Researcher: The target is a JAB domain-containing protein from Paenibacillus.

Target sequence: MTTKAVFLLPDNRKFKLSDTVLKKMFSFAQDLNKSPESGGIMLGRILCWEDHIIVDQVSEPLSSDIQSRRRFIRKSVGHQEFFNRHWKLSQGRCFYLGEWHTHPEKQPVPSSVDLREWRKLICKSVQQQEQLFFVIVGTQELVVYMGDATIKEIIKLGSYQRNSIEIVN

Starting minibinder: MPSLTWVFAAAYGILKRLARRGGGKAREVFEEFKKWVKENFDSLTVESIESFVREHLEPLARDSPLARRYYEMFLASARQ

Backbone model:
């Protein structure tokens, strides 16, 4: 039995986290007391006719990033190279979709710092994307948010329970 | 200095949004952009993308406030 992580946008477009991305994100969940906060960028496709959005790839923490139990600071150089490589491999069909990071709680909630940083990203990216997406990965679920550059608002799209990940017999 | 992928994403996003809102000529520009990218991907540069956007949007911007707004957004993305 499988459950797909598909989230409905206010305009009825779909935002999907691929199974590979789900497994990758939860592999960084802070299951142990010493588990560091992790994160990266999200890359994917925007389908031509429906404008549905599929996250195909995420970057992972790099040695240049700063990580501790409750802090993740992503440094741009390595993550930009990750995006450049996938953009080239796809012949320009790969898009920057936003960022993901982990929280140590079971059901994550964005901090005021998270919200401030997300608003900065939305403003910085307005030429490229009208919306960006943000994922917080807790130990029992992840939660998806959408930032809209036009109205400068952040909307919770929903959550995905970790125990819903596909189990192959 | 903006990277190739950054300038490409801005051009793609701006032309697509204009095509959805700006009528037949704007849609033709976006279709031509996609065709041009497919045919020239390995030779794309920041300069070639900027030239494409200027050549196709600047004429539209003279007659359309919407096209003018999106052209100015693209020019802002080209600044460091």
């Amino acid at each position: 039995m499988t459950t797909k992580a598909v989230f409905l946008l206010p305009d009825n477009r779909k935002f999907k986290l691929s199974d590979t991305v789900l497994k990758k994100m939860f592999s960084f969940a802070q299951d142990l007391n010493k588990s560091p906060e992790s994160g990266g960028i999200m890359l994917g496709r925007i389908l031509c006719w429906e404008d549905h959005i599929i996250v195909d790839q995420v970057s992972e923490p790099l040695s240049s990033d700063i990580q501790s139990r409750r802090r993740f600071i992503r440094k741009s150089v390595g993550h930009q190279e990750f995006f450049n490589r996938h953009w080239k491999l796809s012949q320009g069909r790969c898009f920057y979709l936003g960022e993901w990071h982990t929280h140590p709680e079971k059901q994550p909630v964005p901090s005021s710092v998270d919200l401030r940083e997300w608003r900065k990203l939305i403003c910085k990216s307005v030429q490229q994307q009208e919306q960006l997406f943000f994922v917080i990965v807790g130990t029992q679920e992840l939660v998806v948010y959408m930032g809209d550059a036009t109205i400068k608002e952040i909307i919770k799209l929903g959550s995905y329970q970790r125990n819903s990940i596909e189990i192959v017999n | 200095m903006p990277s190739l992928t950054w300038v490409f994403a801005a051009a793609y996003g701006i032309l697509k949004r204009l095509a959805r809102r700006g009528g037949g000529k704007a849609r033709e520009v976006f279709e031509e952009f996609k065709k041009w990218v497919k045919e020239n991907f390995d030779s794309l540069t920041v300069e070639s993308i900027e030239s494409f956007v200027r050549e196709h949007l600047e004429p539209l911007a003279r007659d359309s406030p919407l096209a003018r707004r999106y052209y100015e957004m693209f020019l802002a993305s080209a600044r460091q």

All structures and binding effects here are computed and would need experimental confirmation.

What does the binder substitution W6E do in helix 1?

Modeller: It is predicted to diminish binding. The binder's Trp6 rests against the target's Lys124 and Gln128, whereas the glutamate variant cannot be placed reliably. Losing the broad ring may be responsible. The starting design remains the incumbent, the best so far.

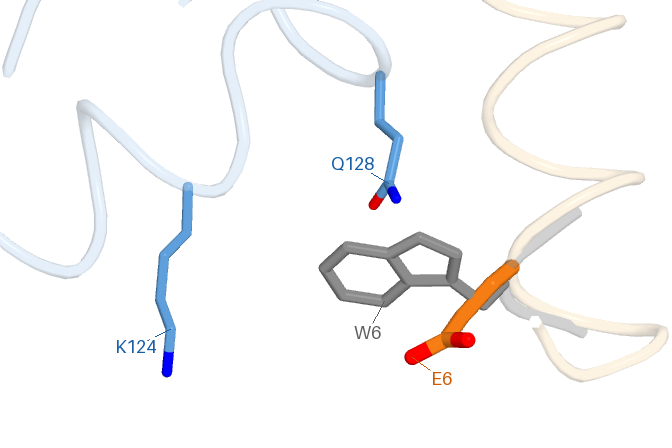
W6E beside target Lys124 and Gln128, with the old side chain gray, the new one orange and target residues blue. In every panel, a dashed line is a polar contact in that particular model; the discussion ignores those that don't recur across predictions.

Researcher: What about A9S, along the same helix?

Modeller: It scores level with the incumbent, so alanine stays. Both side chains touch the target's Gln128, and the added hydroxyl finds no hydrogen bond across the interface.

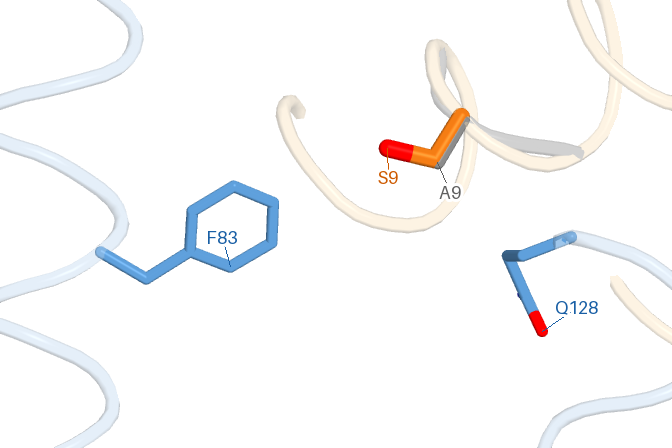
A9S with target Phe83 and Gln128.

Researcher: How does F8A fare, also in helix 1?

Modeller: It scores far below the incumbent and is dropped. Binder Phe8 lies against the target's Trp87 and Gly92, and with alanine no dependable binding arrangement emerges. A methyl group probably cannot cover the surface that the phenyl ring does.

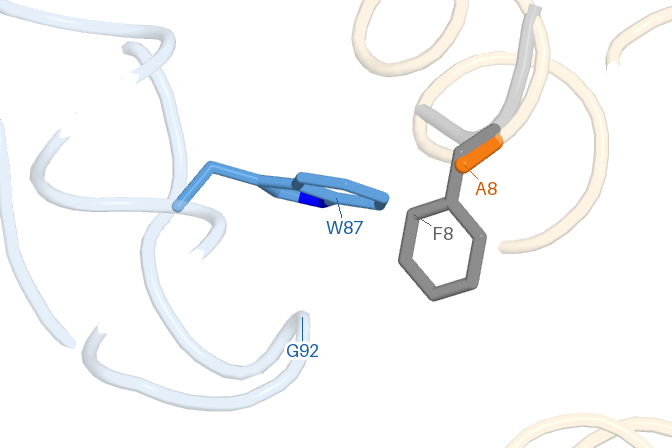
F8A laid onto the earlier design's pose, with target Trp87 and Gly92.

Researcher: And A10T together with K16R in helix 1?

Modeller: The pair is expected to enhance affinity and joins the incumbent. Binder Thr10 hydrogen-bonds to target Gln128, which alanine only touched. Binder Arg16 keeps lysine's salt bridge to target Asp51 and also packs against it, although both it and binder Arg20 now sit near the target's like-charged Arg13. Elsewhere, binder Thr5 loses its hydrogen bond to target Gln80 and its packing against Asn84, and binder Ile14 leaves target Gln127. The new contacts may outweigh those losses, but neither substitution can be credited alone.

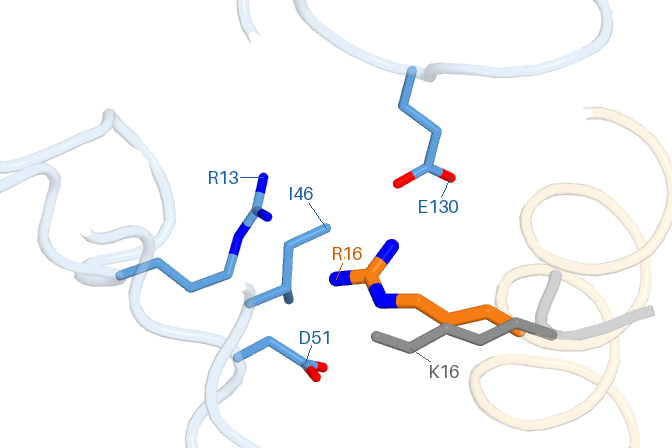
K16R with target Arg13, Ile46, Asp51 and Glu130.

Researcher: What happens with T5P, near the start of helix 1?

Modeller: Proline is predicted to boost binding and is carried forward. In the incumbent, threonine packs against the target's Trp87, while proline reaches Phe83 as well. Its nonpolar ring plausibly suits these aromatic neighbours, and a helix tolerates proline best in its first turn. The gain comes despite binder Arg16 losing its packing against target Asp51.

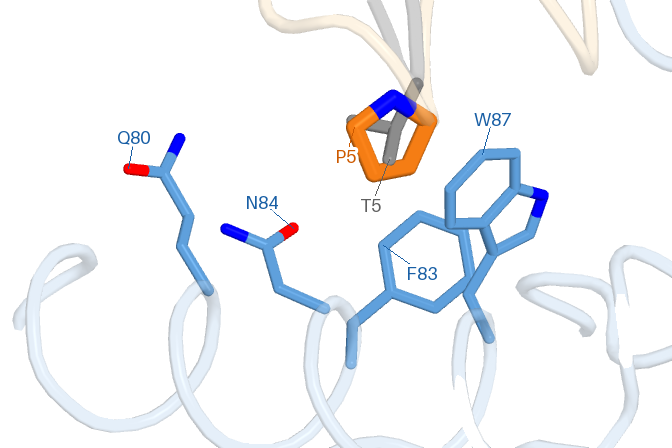
T5P with target Gln80, Phe83, Asn84 and Trp87.

Researcher: Back at binder position 9, how does A9N compare?

Modeller: Predicted affinity is essentially unchanged, and alanine is retained. Asparagine keeps the contact with target Gln128, adds one with Phe95, and hydrogen-bonds to Trp87 and the backbone of Cys94. Meanwhile, binder Ser77 loses touch with target Gln127. The cost of stripping water from an amide may cancel what its new bonds provide.

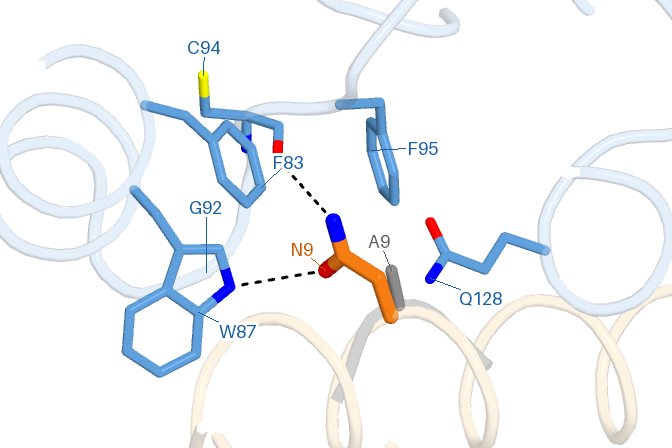
A9N among target Trp87, Cys94, Phe95 and Gln128.

Researcher: Suppose a trial combines W6D and Y12W in helix 1 with K38E in helix 2?

Modeller: That scores about the same as the incumbent, so none is adopted. Binder Asp6 hydrogen-bonds to target Gln128 in place of tryptophan's packing, while binder Thr10 loses its bond to that glutamine and touches target Gln127. Binder Trp12 keeps tyrosine's contact with target Phe95 and adds Arg93. Position 38 has no persistent target contact with either side chain. Gains and losses could be offsetting each other.

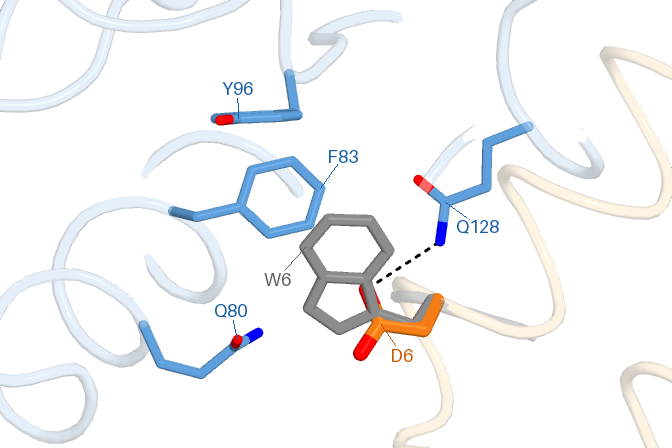
W6D with target Gln80, Phe83, Tyr96 and Gln128.

Researcher: What does F8A do in the present incumbent?

Modeller: It is expected to reduce affinity here too, so phenylalanine stays. Binder Ala8 still touches target Trp87 but no longer reaches Gly92. A new contact between binder Thr10 and target Gln127 apparently does not make up for the missing ring.

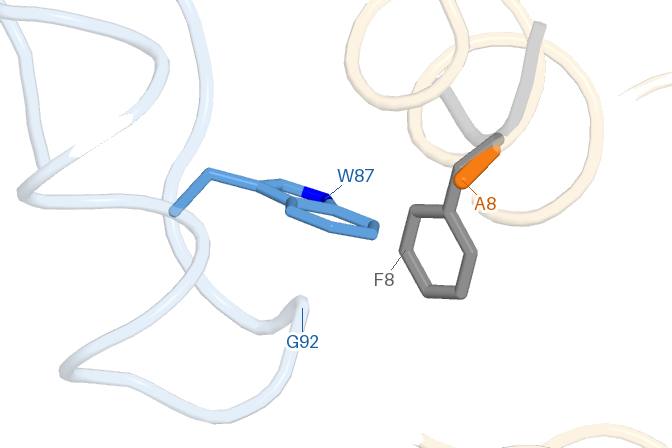
F8A with target Trp87 and Gly92.

Researcher: And G13E, midway along helix 1?

Modeller: It is predicted to diminish binding sharply and is discarded. Glycine only grazes the target's Gln128. Glutamate packs against that residue but brings its negative charge close to target Glu130, and binder Arg17 loses its hydrogen bond to the backbone of target Gln127. Repulsion, perhaps with crowding, is a likely explanation.

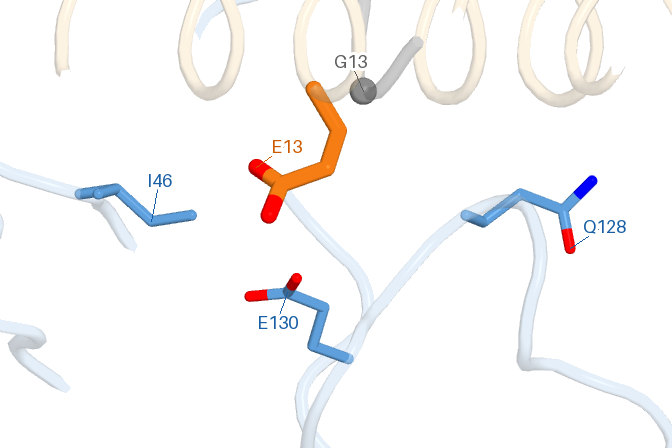
G13E with target Ile46, Gln128 and Glu130.

Researcher: What comes of F41V, in a binder loop?

Modeller: This trial scores far below the incumbent, which keeps Phe41. That ring spans the target's Trp87, Lys88, Gln91 and Gly92, while the valine variant has no reliably modelled position on the target. Valine is hydrophobic too, so the ring's reach and flat shape seem to matter.

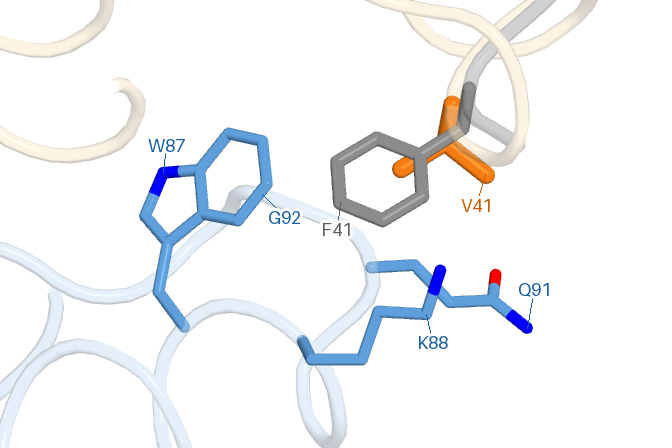
F41V with target Trp87, Lys88, Gln91 and Gly92.

Researcher: How about a polar side chain at binder position 8, with F8N?

Modeller: Asparagine is expected to reduce affinity greatly and is not kept. It touches target Trp87 but loses Gly92, even as binder Arg17 and Arg27 gain contacts with target Gln127 and Trp49, respectively. Taken with the alanine trials, this suggests that the site needs a large nonpolar surface.

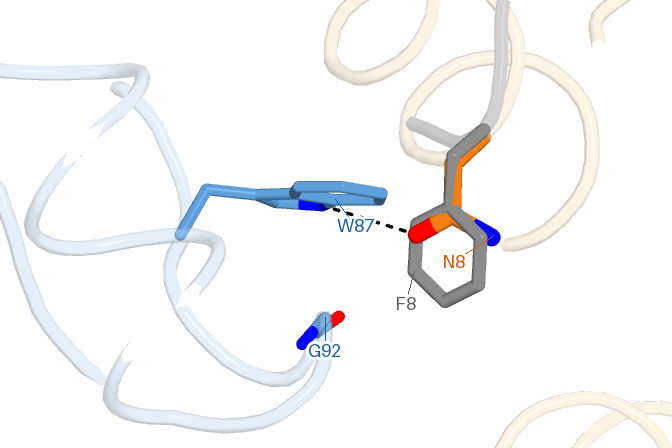
F8N with target Trp87 and Gly92.

Researcher: What is the effect of R20K, further along helix 1?

Modeller: Computed binding hardly changes, so arginine remains. Lysine gives up arginine's packing against target Asp51 but preserves the salt bridge, which suggests that the positive charge matters more here than the group carrying it.

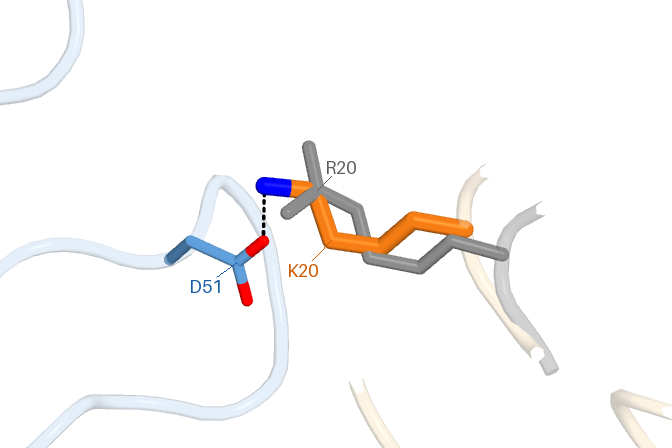
R20K with target Asp51.

Researcher: And M73D, over in helix 4?

Modeller: It scores above the incumbent and replaces it. Methionine and aspartate both rest against target Gln127, so that contact does not explain the gain. Binder Arg17, however, now packs against the same glutamine and gains a hydrogen bond to it. Aspartate might help indirectly by positioning that arginine.

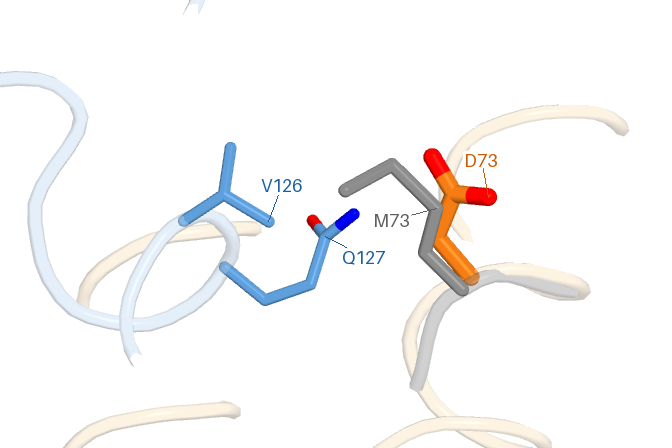
M73D with target Val126 and Gln127.

Researcher: What if W6D and Y12W come with V37K in helix 2?

Modeller: Together they are predicted to boost binding, and all are carried forward. At binder position 6, packing against target Lys124 and Gln128 gives way to hydrogen bonds with Gln80 and Gln128, and binder Ser3 also bonds to target Gln80. Binder Trp12 extends tyrosine's contact with target Phe95 to Ile46, a nonpolar neighbour suited to a larger ring. Where valine only brushed target Gln91, binder Lys37 hydrogen-bonds to its backbone, though near the target's positive Arg93. Binder Phe8 loses target Gly92, and binder Thr10 loses its bond to target Gln128.

It is tempting to credit V37K, since the combination with K38E was neutral. But the incumbent has also gained M73D since then, so no single substitution is isolated.

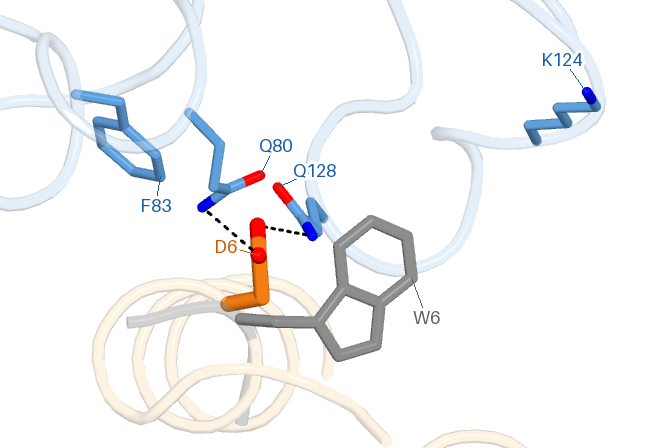
W6D with target Gln80, Phe83, Lys124 and Gln128.

Researcher: How does the loop substitution D42G fare?

Modeller: It scores on a par with the incumbent, so aspartate stays. Binder Asp42 only skims target Gln91 and glycine makes no lasting contact, so the position seems to contribute little.

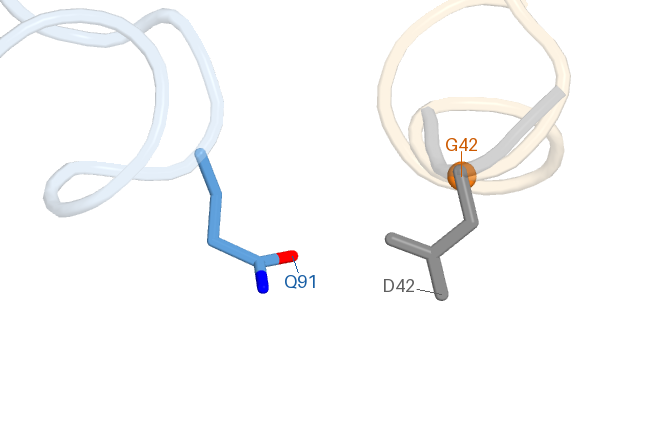
D42G with target Gln91.

Researcher: Which design is best overall?

Modeller: The one carrying T5P, W6D, A10T, Y12W, K16R, V37K and M73D. It scores far above the starting design, and its interface is predicted with confidence.

Final sequence: MPSLPDVFATAWGILRRLARRGGGKAREVFEEFKKWKKENFDSLTVESIESFVREHLEPLARDSPLARRYYEDFLASARQ

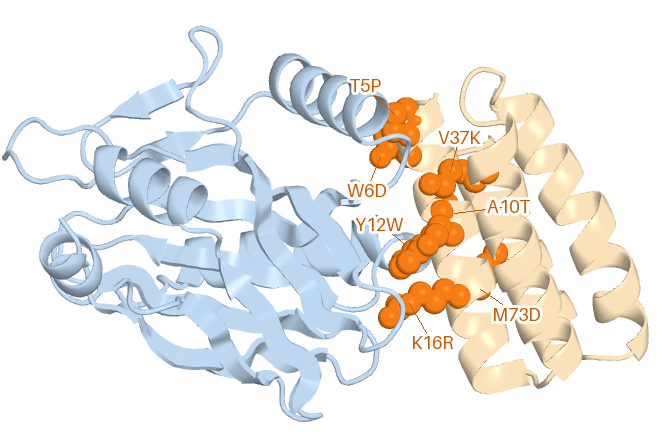
The final complex, with the target pale blue, the binder pale orange and side chains that differ from the start as orange spheres.

Researcher: What does this target want from a binder?

Modeller: The predictions favor nonpolar cover around target Trp87, above all from binder Phe8 and Phe41, joined by Leu4 and Pro5. An aromatic residue at binder position 12 meets target Phe95. They also favor positive side chains facing the target's acids: binder positions 16 and 20 pair with Asp51, and 17 and 21 with Glu130.

Near the target's glutamines, the favored design has aspartate at binder position 73, beside Gln127, and at position 6, between Gln80 and Gln128. Binder Asp6, Trp12 and Lys37 are supported only as a group, and glutamate alone at position 6 scores below tryptophan.

The predictions argue against shrinking either phenylalanine or replacing binder Gly13 with an acid next to target Glu130. Extra hydrogen bonds at binder position 9 bring no predicted gain, so a small alanine is enough there.